The binder covers a surface of the target, an ABM domain-containing protein, where a helix lies beside a set of β-strands. Small and nonpolar side chains line much of this patch, with charged ones scattered among them. The binder is a 112-residue nanobody, and both chains are numbered sequentially, with no antibody numbering scheme. All structures and outcomes here are in silico predictions from a model of the interface, and none is a measurement.

Target sequence: MSVVRIVRFKADPADTEEMLVRRAAMVDVVRAKVPGLVEARLSRLEDGTWMDQWHYRTPEDAAAAVADADRHPEVRAAFALVTDPVGEMAEIVDVR

Starting nanobody: EVQLVESGGGLVQAGGSLRLSCVASGISSSGKAMAWYRQPPGNERDWVATIIFPVTLYADSVKGRFTVSRDNAKNTLYLQMNSLEPEDTATYYCWDIDRFIWGQGTLVTVSS

In silico complex, binder last:
Amino acid sequence: MSVVRIVRFKADPADTEEMLVRRAAMVDVVRAKVPGLVEARLSRLEDGTWMDQWHYRTPEDAAAAVADADRHPEVRAAFALVTDPVGEMAEIVDVR
Amino acid sequence: EVQLVESGGGLVQAGGSLRLSCVASGISSSGKAMAWYRQPPGNERDWVATIIFPVTLYADSVKGRFTVSRDNAKNTLYLQMNSLEPEDTATYYCWDIDRFIWGQGTLVTVSS
Repeated sequence: MSVVRIVRFKADPADTEEMLVRRAAMVDVVRAKVPGLVEARLSRLEDGTWMDQWHYRTPEDAAAAVADADRHPEVRAAFALVTDPVGEMAEIVDVR
Repeated sequence: EVQLVESGGGLVQAGGSLRLSCVASGISSSGKAMAWYRQPPGNERDWVATIIFPVTLYADSVKGRFTVSRDNAKNTLYLQMNSLEPEDTATYYCWDIDRFIWGQGTLVTVSS
């Protein structure tokens, strides 16, 4: 059963390019540790809020990724440009 | 305002047990992802255990000795710590993974 971790956050628009660079490094580190990370899709909502969706093959993959994330400099660097993050986990029940 | 408050720490002899509690006040974190971390004196914070969407994971150093549980009615996360060793001495923090909020910590000291 696959799952998606959804994080909504804000960031200074002036930091957008740097945020994307740091995010790419973070995704690389997490995928290396957790091969079950299928996709990390970042969207921007109409009000400027960012929505990041990380698709994992199993709930165990998601838990493992979250459990060790804070110990990686790349993860900390990416979150340094982020404010007011809010997360949730959802089961993926249908994909077409 | 959401706050996390840990309790249950203290001084215990090696081989002993403690149960830590983490109470979330404000908006309920029932069904949300939560974790326990610890910071030994003079060291960085270490991951201990995570409970997220039916899964519970433990660091190898605590498997078989520590158990995480949750009482959703009380909005409380527990860490049952058995067979404590001096190396378990640390300040223990709960972490709300979804709200990105740390508790203030509770000190556990394990004496030989």

At the outset, the binder's CDR2 rests on the target helix around Ala63, while CDR3 meets the strands at Arg5 and Gly87. The binder's framework reaches target Ala67 and Arg71. The starting design is the first running best, and each candidate is made from the running best and compared with it.

## Candidate 1: F100L

Binder Phe100, in CDR3, sits against target Val7, Phe79, Pro85 and Val86. Leucine here is predicted to impair binding. Of these partners it keeps only Phe79, and the pose shifts, trading away framework contacts with target Ala67 and Arg71 for others elsewhere. The broad aromatic ring probably spans this nonpolar patch better than leucine can.

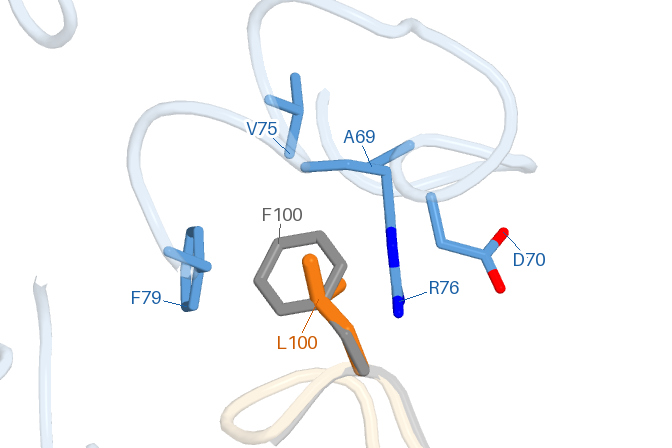
F100L near target Asp70, Val75 and Phe79, with the old binder laid onto the new pose, the old side chain gray, the new one orange and target residues blue. Each close-up shows one of several predicted models, with close polar atoms joined by dashes; the text follows the consensus of the predictions, so the two can differ.

## Candidate 2: I52Y and I97Y

Ile52 in CDR2 touches target Ala63 and Met89, while Ile97 in CDR3 touches Val66 and hydrogen-bonds to Arg5 through its backbone. The double mutant scores level with the running best and is not kept. Tyr52 holds Met89 but loses Ala63, and Tyr97 adds contact with Arg5 and Met89. The framework's bonds to target Arg71 disappear, so gains and losses may cancel.

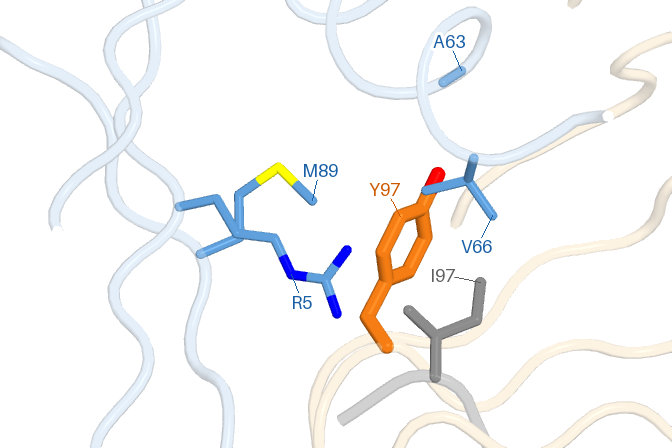
I97Y with target Arg5, Ala63, Val66 and Met89.

## Candidate 3: L57I and D98E

Leu57 in CDR2 covers target Ala63 and Ala64. Asp98 in CDR3 forms a salt bridge with target Arg5 and a backbone-to-backbone hydrogen bond with Gly87. The pair of mutations is computed to be unfavorable. Ile57 loses Ala64, and the longer Glu98 keeps the Gly87 bond but leaves Arg5 for Glu88 and the Met89 backbone. Poorer helix coverage or an acid placed beside target Glu88 could be responsible.

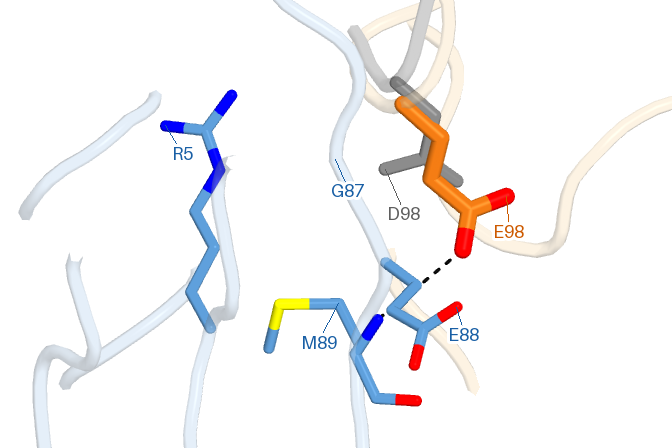
D98E with target Arg5, Gly87, Glu88 and Met89.

## Candidate 4: F53V

Phe53 in CDR2 has no consistent contact with the target. Valine leaves predicted binding about the same and is not adopted. It finds no partner either, and the small rearrangements elsewhere have no net effect, so the ring appears dispensable.

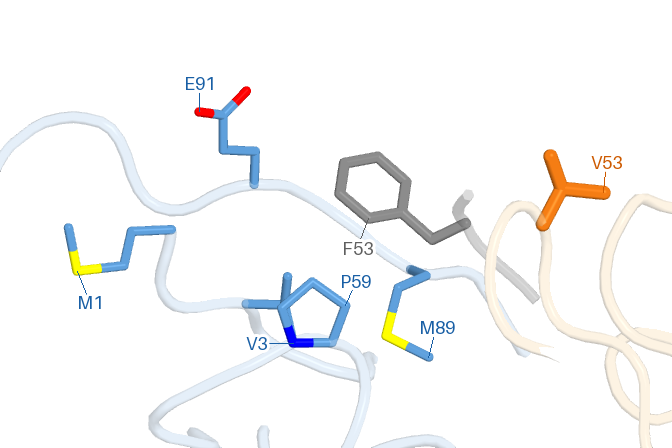
F53V with target Met1, Val3, Pro59, Met89 and Glu91.

## Candidate 5: L57Q and D98G

These mutations replace the leucine over target Ala63 and Ala64 and the aspartate that engages Arg5 and Gly87. The candidate is far less likely to bind, by the model, which cannot place it reliably on the target. No new contacts can therefore be read. A polar glutamine may suit the alanine surface poorly, and glycine may loosen CDR3, but their effects cannot be separated.

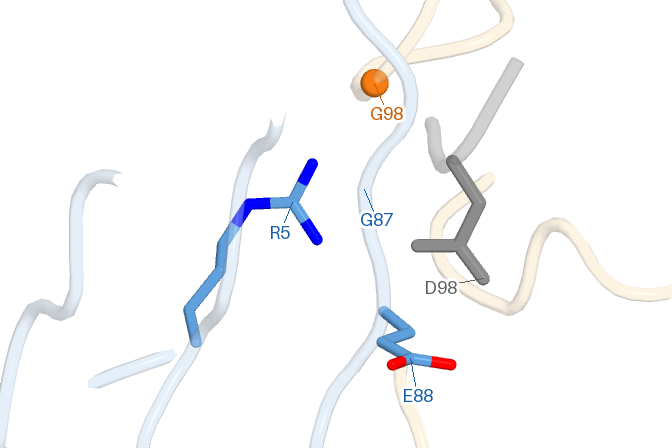
D98G with target Arg5, Gly87 and Glu88.

## Candidate 6: I97D and F100Y

Ile97 meets target Val66 and Arg5, and Phe100 occupies the patch around Val7 and Phe79. Together the mutations are computed to be neutral, and the running best stands. Asp97 adds a salt bridge with Arg5, while Tyr100 retains the ring's partners and hydrogen-bonds to the same arginine. The new polar bonds may only repay the cost of taking these groups out of water.

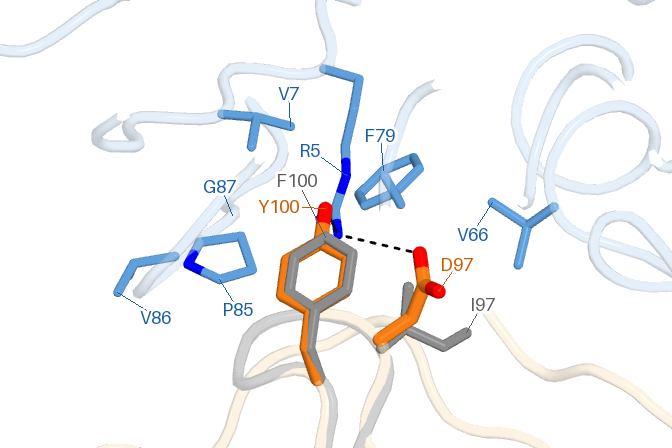
F100Y and I97D with target Arg5, Val7, Val66, Phe79 and Pro85.

## Candidate 7: R99W

Arg99 in CDR3 only grazes target Pro85. With tryptophan, the nanobody is a poorer predicted binder. The indole lies against target Asp84 and Pro85, but the backbone hydrogen bonds from binder Ile97 to Arg5 and from Asp98 to Gly87 are lost, as is the salt bridge to Arg71. Accommodating the bulky ring probably pulls CDR3 out of register with the strands.

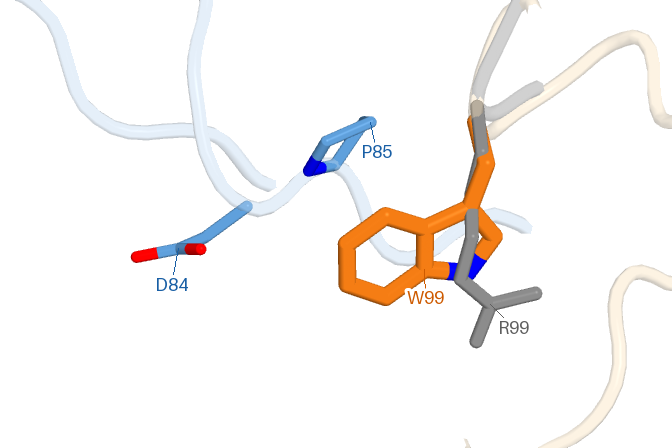
R99W beside target Asp84 and Pro85, with the old binder laid onto the new pose.

## Candidate 8: I52V and F100L

Ile52 bridges target Ala63 and Met89, and Phe100 covers the Val7 and Phe79 patch. Shrinking both is predicted to impair binding severely, and the model settles on no dependable arrangement of the complex. F100L alone does less harm, which suggests that trimming position 52 weakens a second nonpolar support.

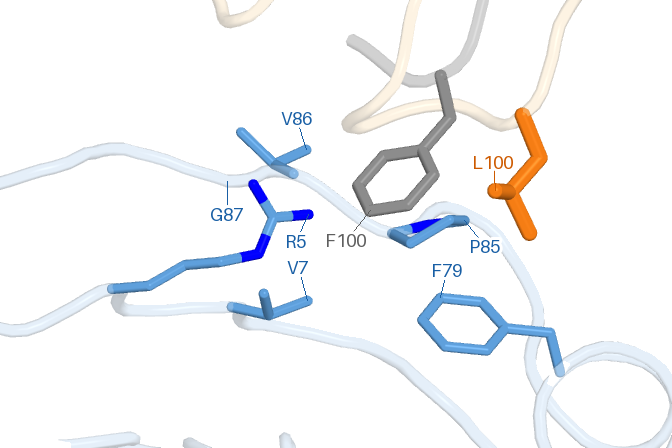
F100L with target Arg5, Val7, Phe79, Pro85 and Val86.

## Candidate 9: K32Q and F53I

Neither Lys32 in CDR1 nor Phe53 in CDR2 regularly touches the target. The candidate scores on a par with the running best and is set aside. Gln32 gains a hydrogen bond to the backbone of target Met89, Ile53 stays unengaged, and binder Arg45 loses its bond to target Arg71. The exchange appears to be an even one.

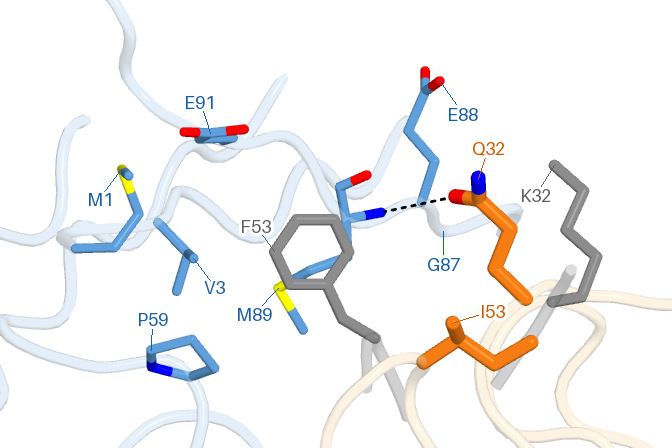
F53I and K32Q with target Met1, Pro59, Glu88 and Met89.

## Candidate 10: I52Y and I97E

Ile52 contacts target Ala63 and Met89, and Ile97 contacts Val66 and Arg5. This combination is predicted to improve binding and becomes the running best. Tyr52 rests on Met89, and Glu97 keeps both the Val66 contact and the backbone bond to Arg5, while binder Arg45 again releases target Arg71.

Only position 97 differs from candidate 2, so glutamate is favored over tyrosine in this setting. Attraction to Arg5 is a plausible reason, although no salt bridge appears in this model and the contacts do not explain the gain.

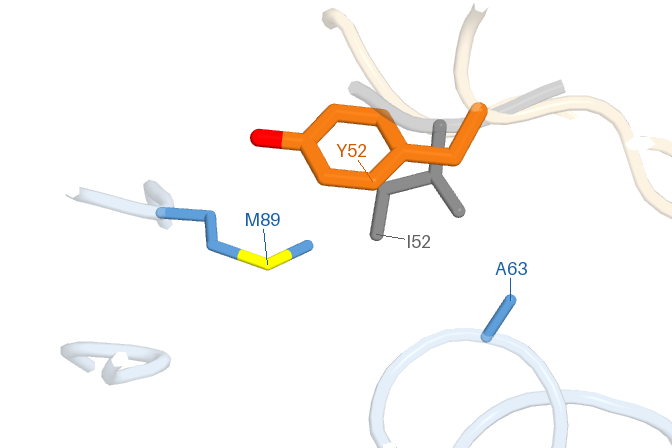
I52Y with target Ala63 and Met89.

## Candidate 11: T50S and Y52W

In CDR2, Thr50 lightly brushes target Val66 and Ala67, and Tyr52 lies on Met89. The candidate scores below the running best. Ser50 loses touch with the target, and Trp52 keeps Met89 without adding a partner. Binder Trp47 and Val55 also lose target Asp68 and Ala63, respectively. The larger ring or the missing methyl may unsettle the fit along the helix.

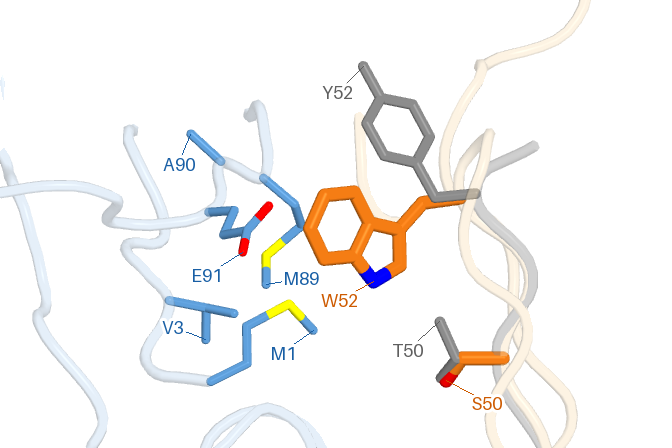
Y52W and T50S with target Met1, Val3, Met89 and Glu91, the old binder laid onto the new pose.

## Candidate 12: F53K

Phe53 still has no lasting partner on the target. Lysine is computed to be favorable and is carried forward. It makes no consistent contact here either, so direct interactions do not account for the result. Since valine and isoleucine bring no gain in earlier candidates, a positive charge near this acidic target may help.

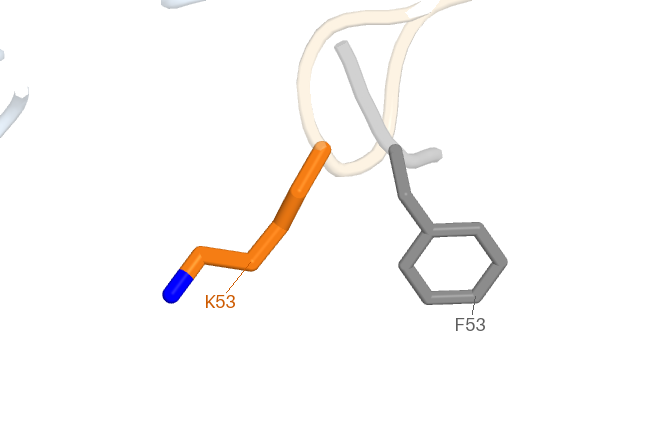
F53K, with no target residue close enough to be drawn.

## Candidate 13: A33L and P54D

Ala33 in CDR1 and Pro54 in CDR2 both lack stable target contacts. The double mutant is more likely to bind, by the model, and takes over as the running best. Leu33 reaches target Val66, whereas Asp54 remains unengaged. Leucine plausibly fills space that alanine leaves empty, but neither mutation is tested alone, and a change in CDR2 shape could also contribute.

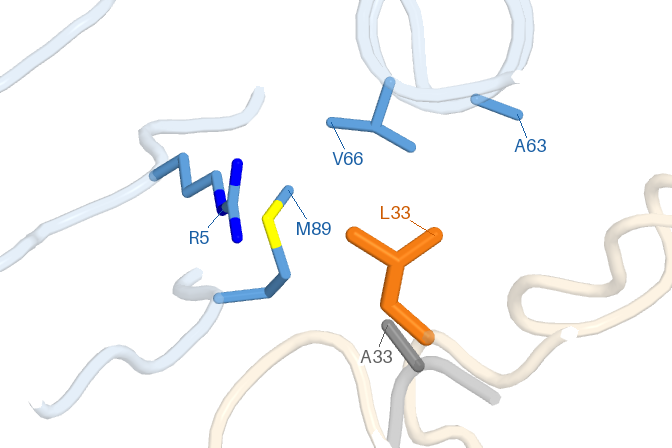
A33L with target Arg5, Ala63, Val66 and Met89.

## Candidate 14: K53G

In the current running best, Lys53 has come to rest against target Met1 and Pro59. Glycine makes no clear difference to predicted binding, and lysine stays. Those contacts vanish, while binder Leu33 picks up target Met89. This weakens the case for charge: the earlier gain may owe as much to removing an exposed nonpolar side chain.

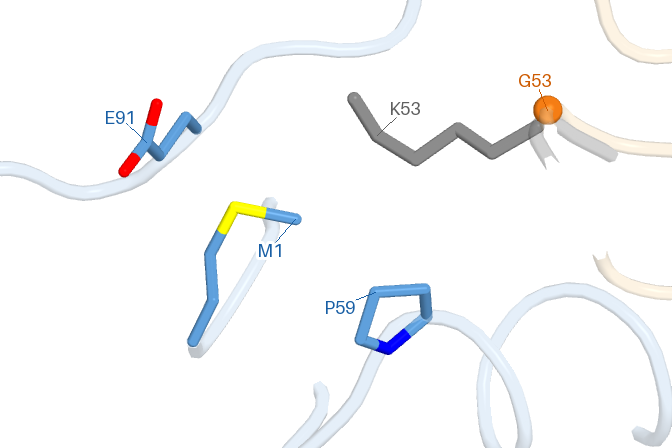
K53G with target Met1, Pro59 and Glu91.

## Candidate 15: E97Y

Glu97 now forms a salt bridge with target Arg5, in addition to its backbone bond and its contact with Val66. Tyrosine gives a better predicted binder and enters the running best. The salt bridge goes and the other interactions persist, while binder Leu33 gains target Met89 and binder Tyr37 hydrogen-bonds to target Asp70.

This reverses the preference seen between candidates 2 and 10. Positions 33, 53 and 54 have changed since then, and one possibility is that Leu33, which also touches Val66, makes the site more hospitable to a ring than to a charge.

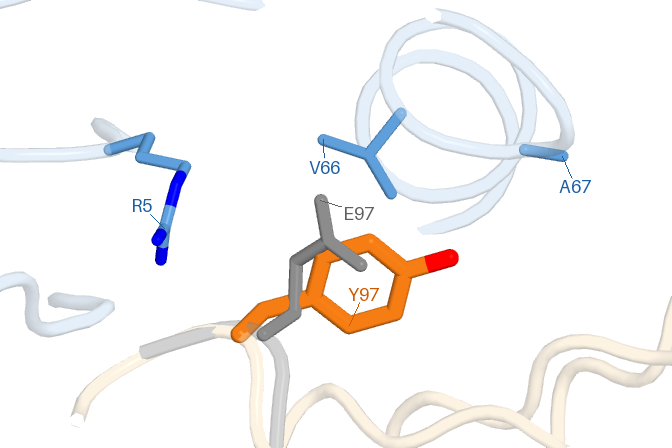
E97Y with target Arg5, Val66 and Ala67.

## Candidate 16: D98T

Asp98 pairs with target Arg5 through its side chain and with Gly87 through its backbone. Threonine scores about the same and is not retained. It gives up the salt bridge, preserves the Gly87 bond and extends along Glu88 and Met89, with small contact changes elsewhere. The charge thus seems replaceable here, so its loss alone may not explain candidates 3 and 5.

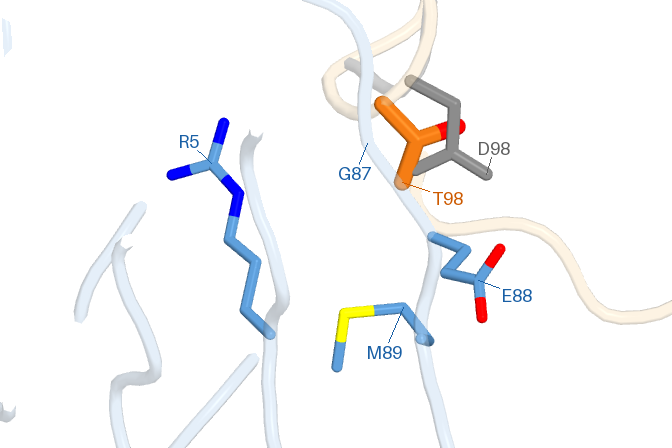
D98T with target Arg5, Gly87, Glu88 and Met89.

## Candidate 17: S28T

Ser28 in CDR1 lies clear of the target. Predicted binding is essentially unchanged with threonine, and the running best keeps serine. The added methyl likewise touches no target residue, which probably explains the indifference.

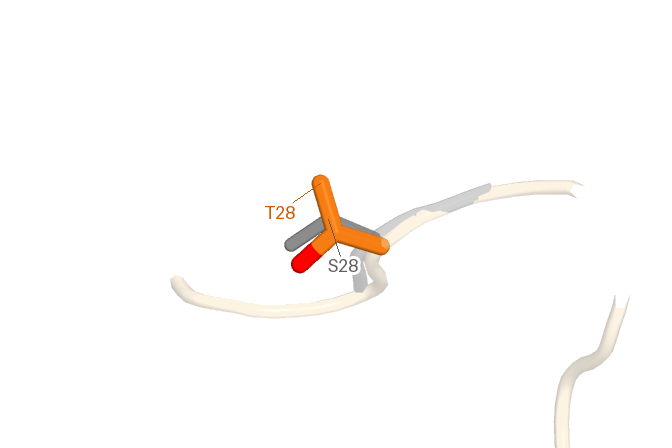
S28T, with no target residue near enough to show.

## Candidate 18: L33F and Y97N

Leu33 fits among target Arg5, Val66 and Met89, and Tyr97 contacts Val66 and bonds to Arg5 through its backbone. The mutations are jointly predicted to impair binding. Phe33 adds Ala63 and Asn97 keeps the tyrosine's partners, yet binder Tyr37 loses target Asp70 and binder Val55 loses target Pro59. Crowding at position 33 or reduced bulk at 97 may alter how the nanobody sits.

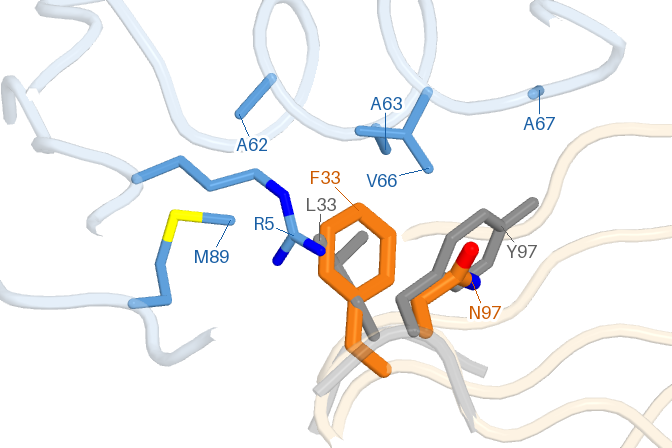
L33F and Y97N with target Arg5, Ala63, Val66 and Met89.

## Candidate 19: Y97D

The mutation replaces Tyr97, with its Val66 contact and backbone bond to target Arg5. Aspartate is computed to be unfavorable and is not kept. It forms a salt bridge with Arg5 but loses both original interactions, and binder Leu33 and Tyr37 lose their respective links to target Arg5 and Asp70. Aspartate is tolerated alongside F100Y in candidate 6, so the cost probably reflects the loss of a ring that organizes its neighbors in this later background.

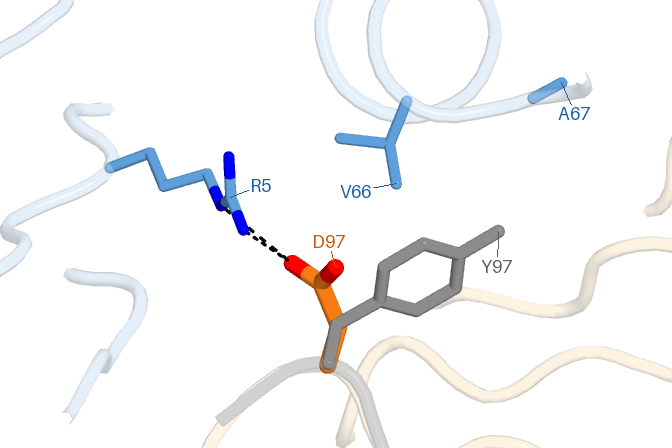
Y97D with target Arg5, Val66 and Ala67.

## The final design and the target's preferences

The overall best is candidate 15, which carries A33L, I52Y, F53K, P54D and I97Y. It is a far better predicted binder than the starting nanobody, and its interface is modelled with confidence.

Final sequence: EVQLVESGGGLVQAGGSLRLSCVASGISSSGKLMAWYRQPPGNERDWVATIYKDVTLYADSVKGRFTVSRDNAKNTLYLQMNSLEPEDTATYYCWDYDRFIWGQGTLVTVSS

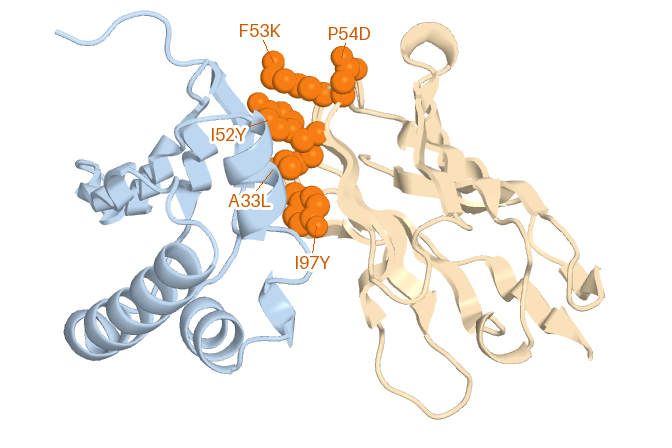
The whole final complex, with the target pale blue, the binder pale orange and side chains that differ from the start as orange spheres.

The predictions favor nonpolar coverage of the target's helix and strands, supported by backbone hydrogen bonds from CDR3. Binder position 100 calls for an aromatic ring against target Val7, Phe79, Pro85 and Val86. Around target Val66 and Met89, the preferred combination is leucine at binder position 33 with tyrosines at 52 and 97. Binder Val55 and Leu57 cover the helix from Pro59 to Ala64, and framework Trp47 and Tyr37 continue the interface to target Ala67, Asp68 and Asp70.

The backbone bonds from binder positions 97 and 98 to target Arg5 and Gly87 appear more important than salt bridges to Arg5, and either aspartate or threonine serves at 98. Position 53 does well with lysine or glycine, and position 28 accepts serine or threonine.

The model disfavors leucine at 100, tryptophan at 99 and, in the final setting, an acid at 97. Replacing Leu57, or putting tryptophan or valine at 52 or phenylalanine at 33, also warrants caution, though each is tested only alongside another mutation.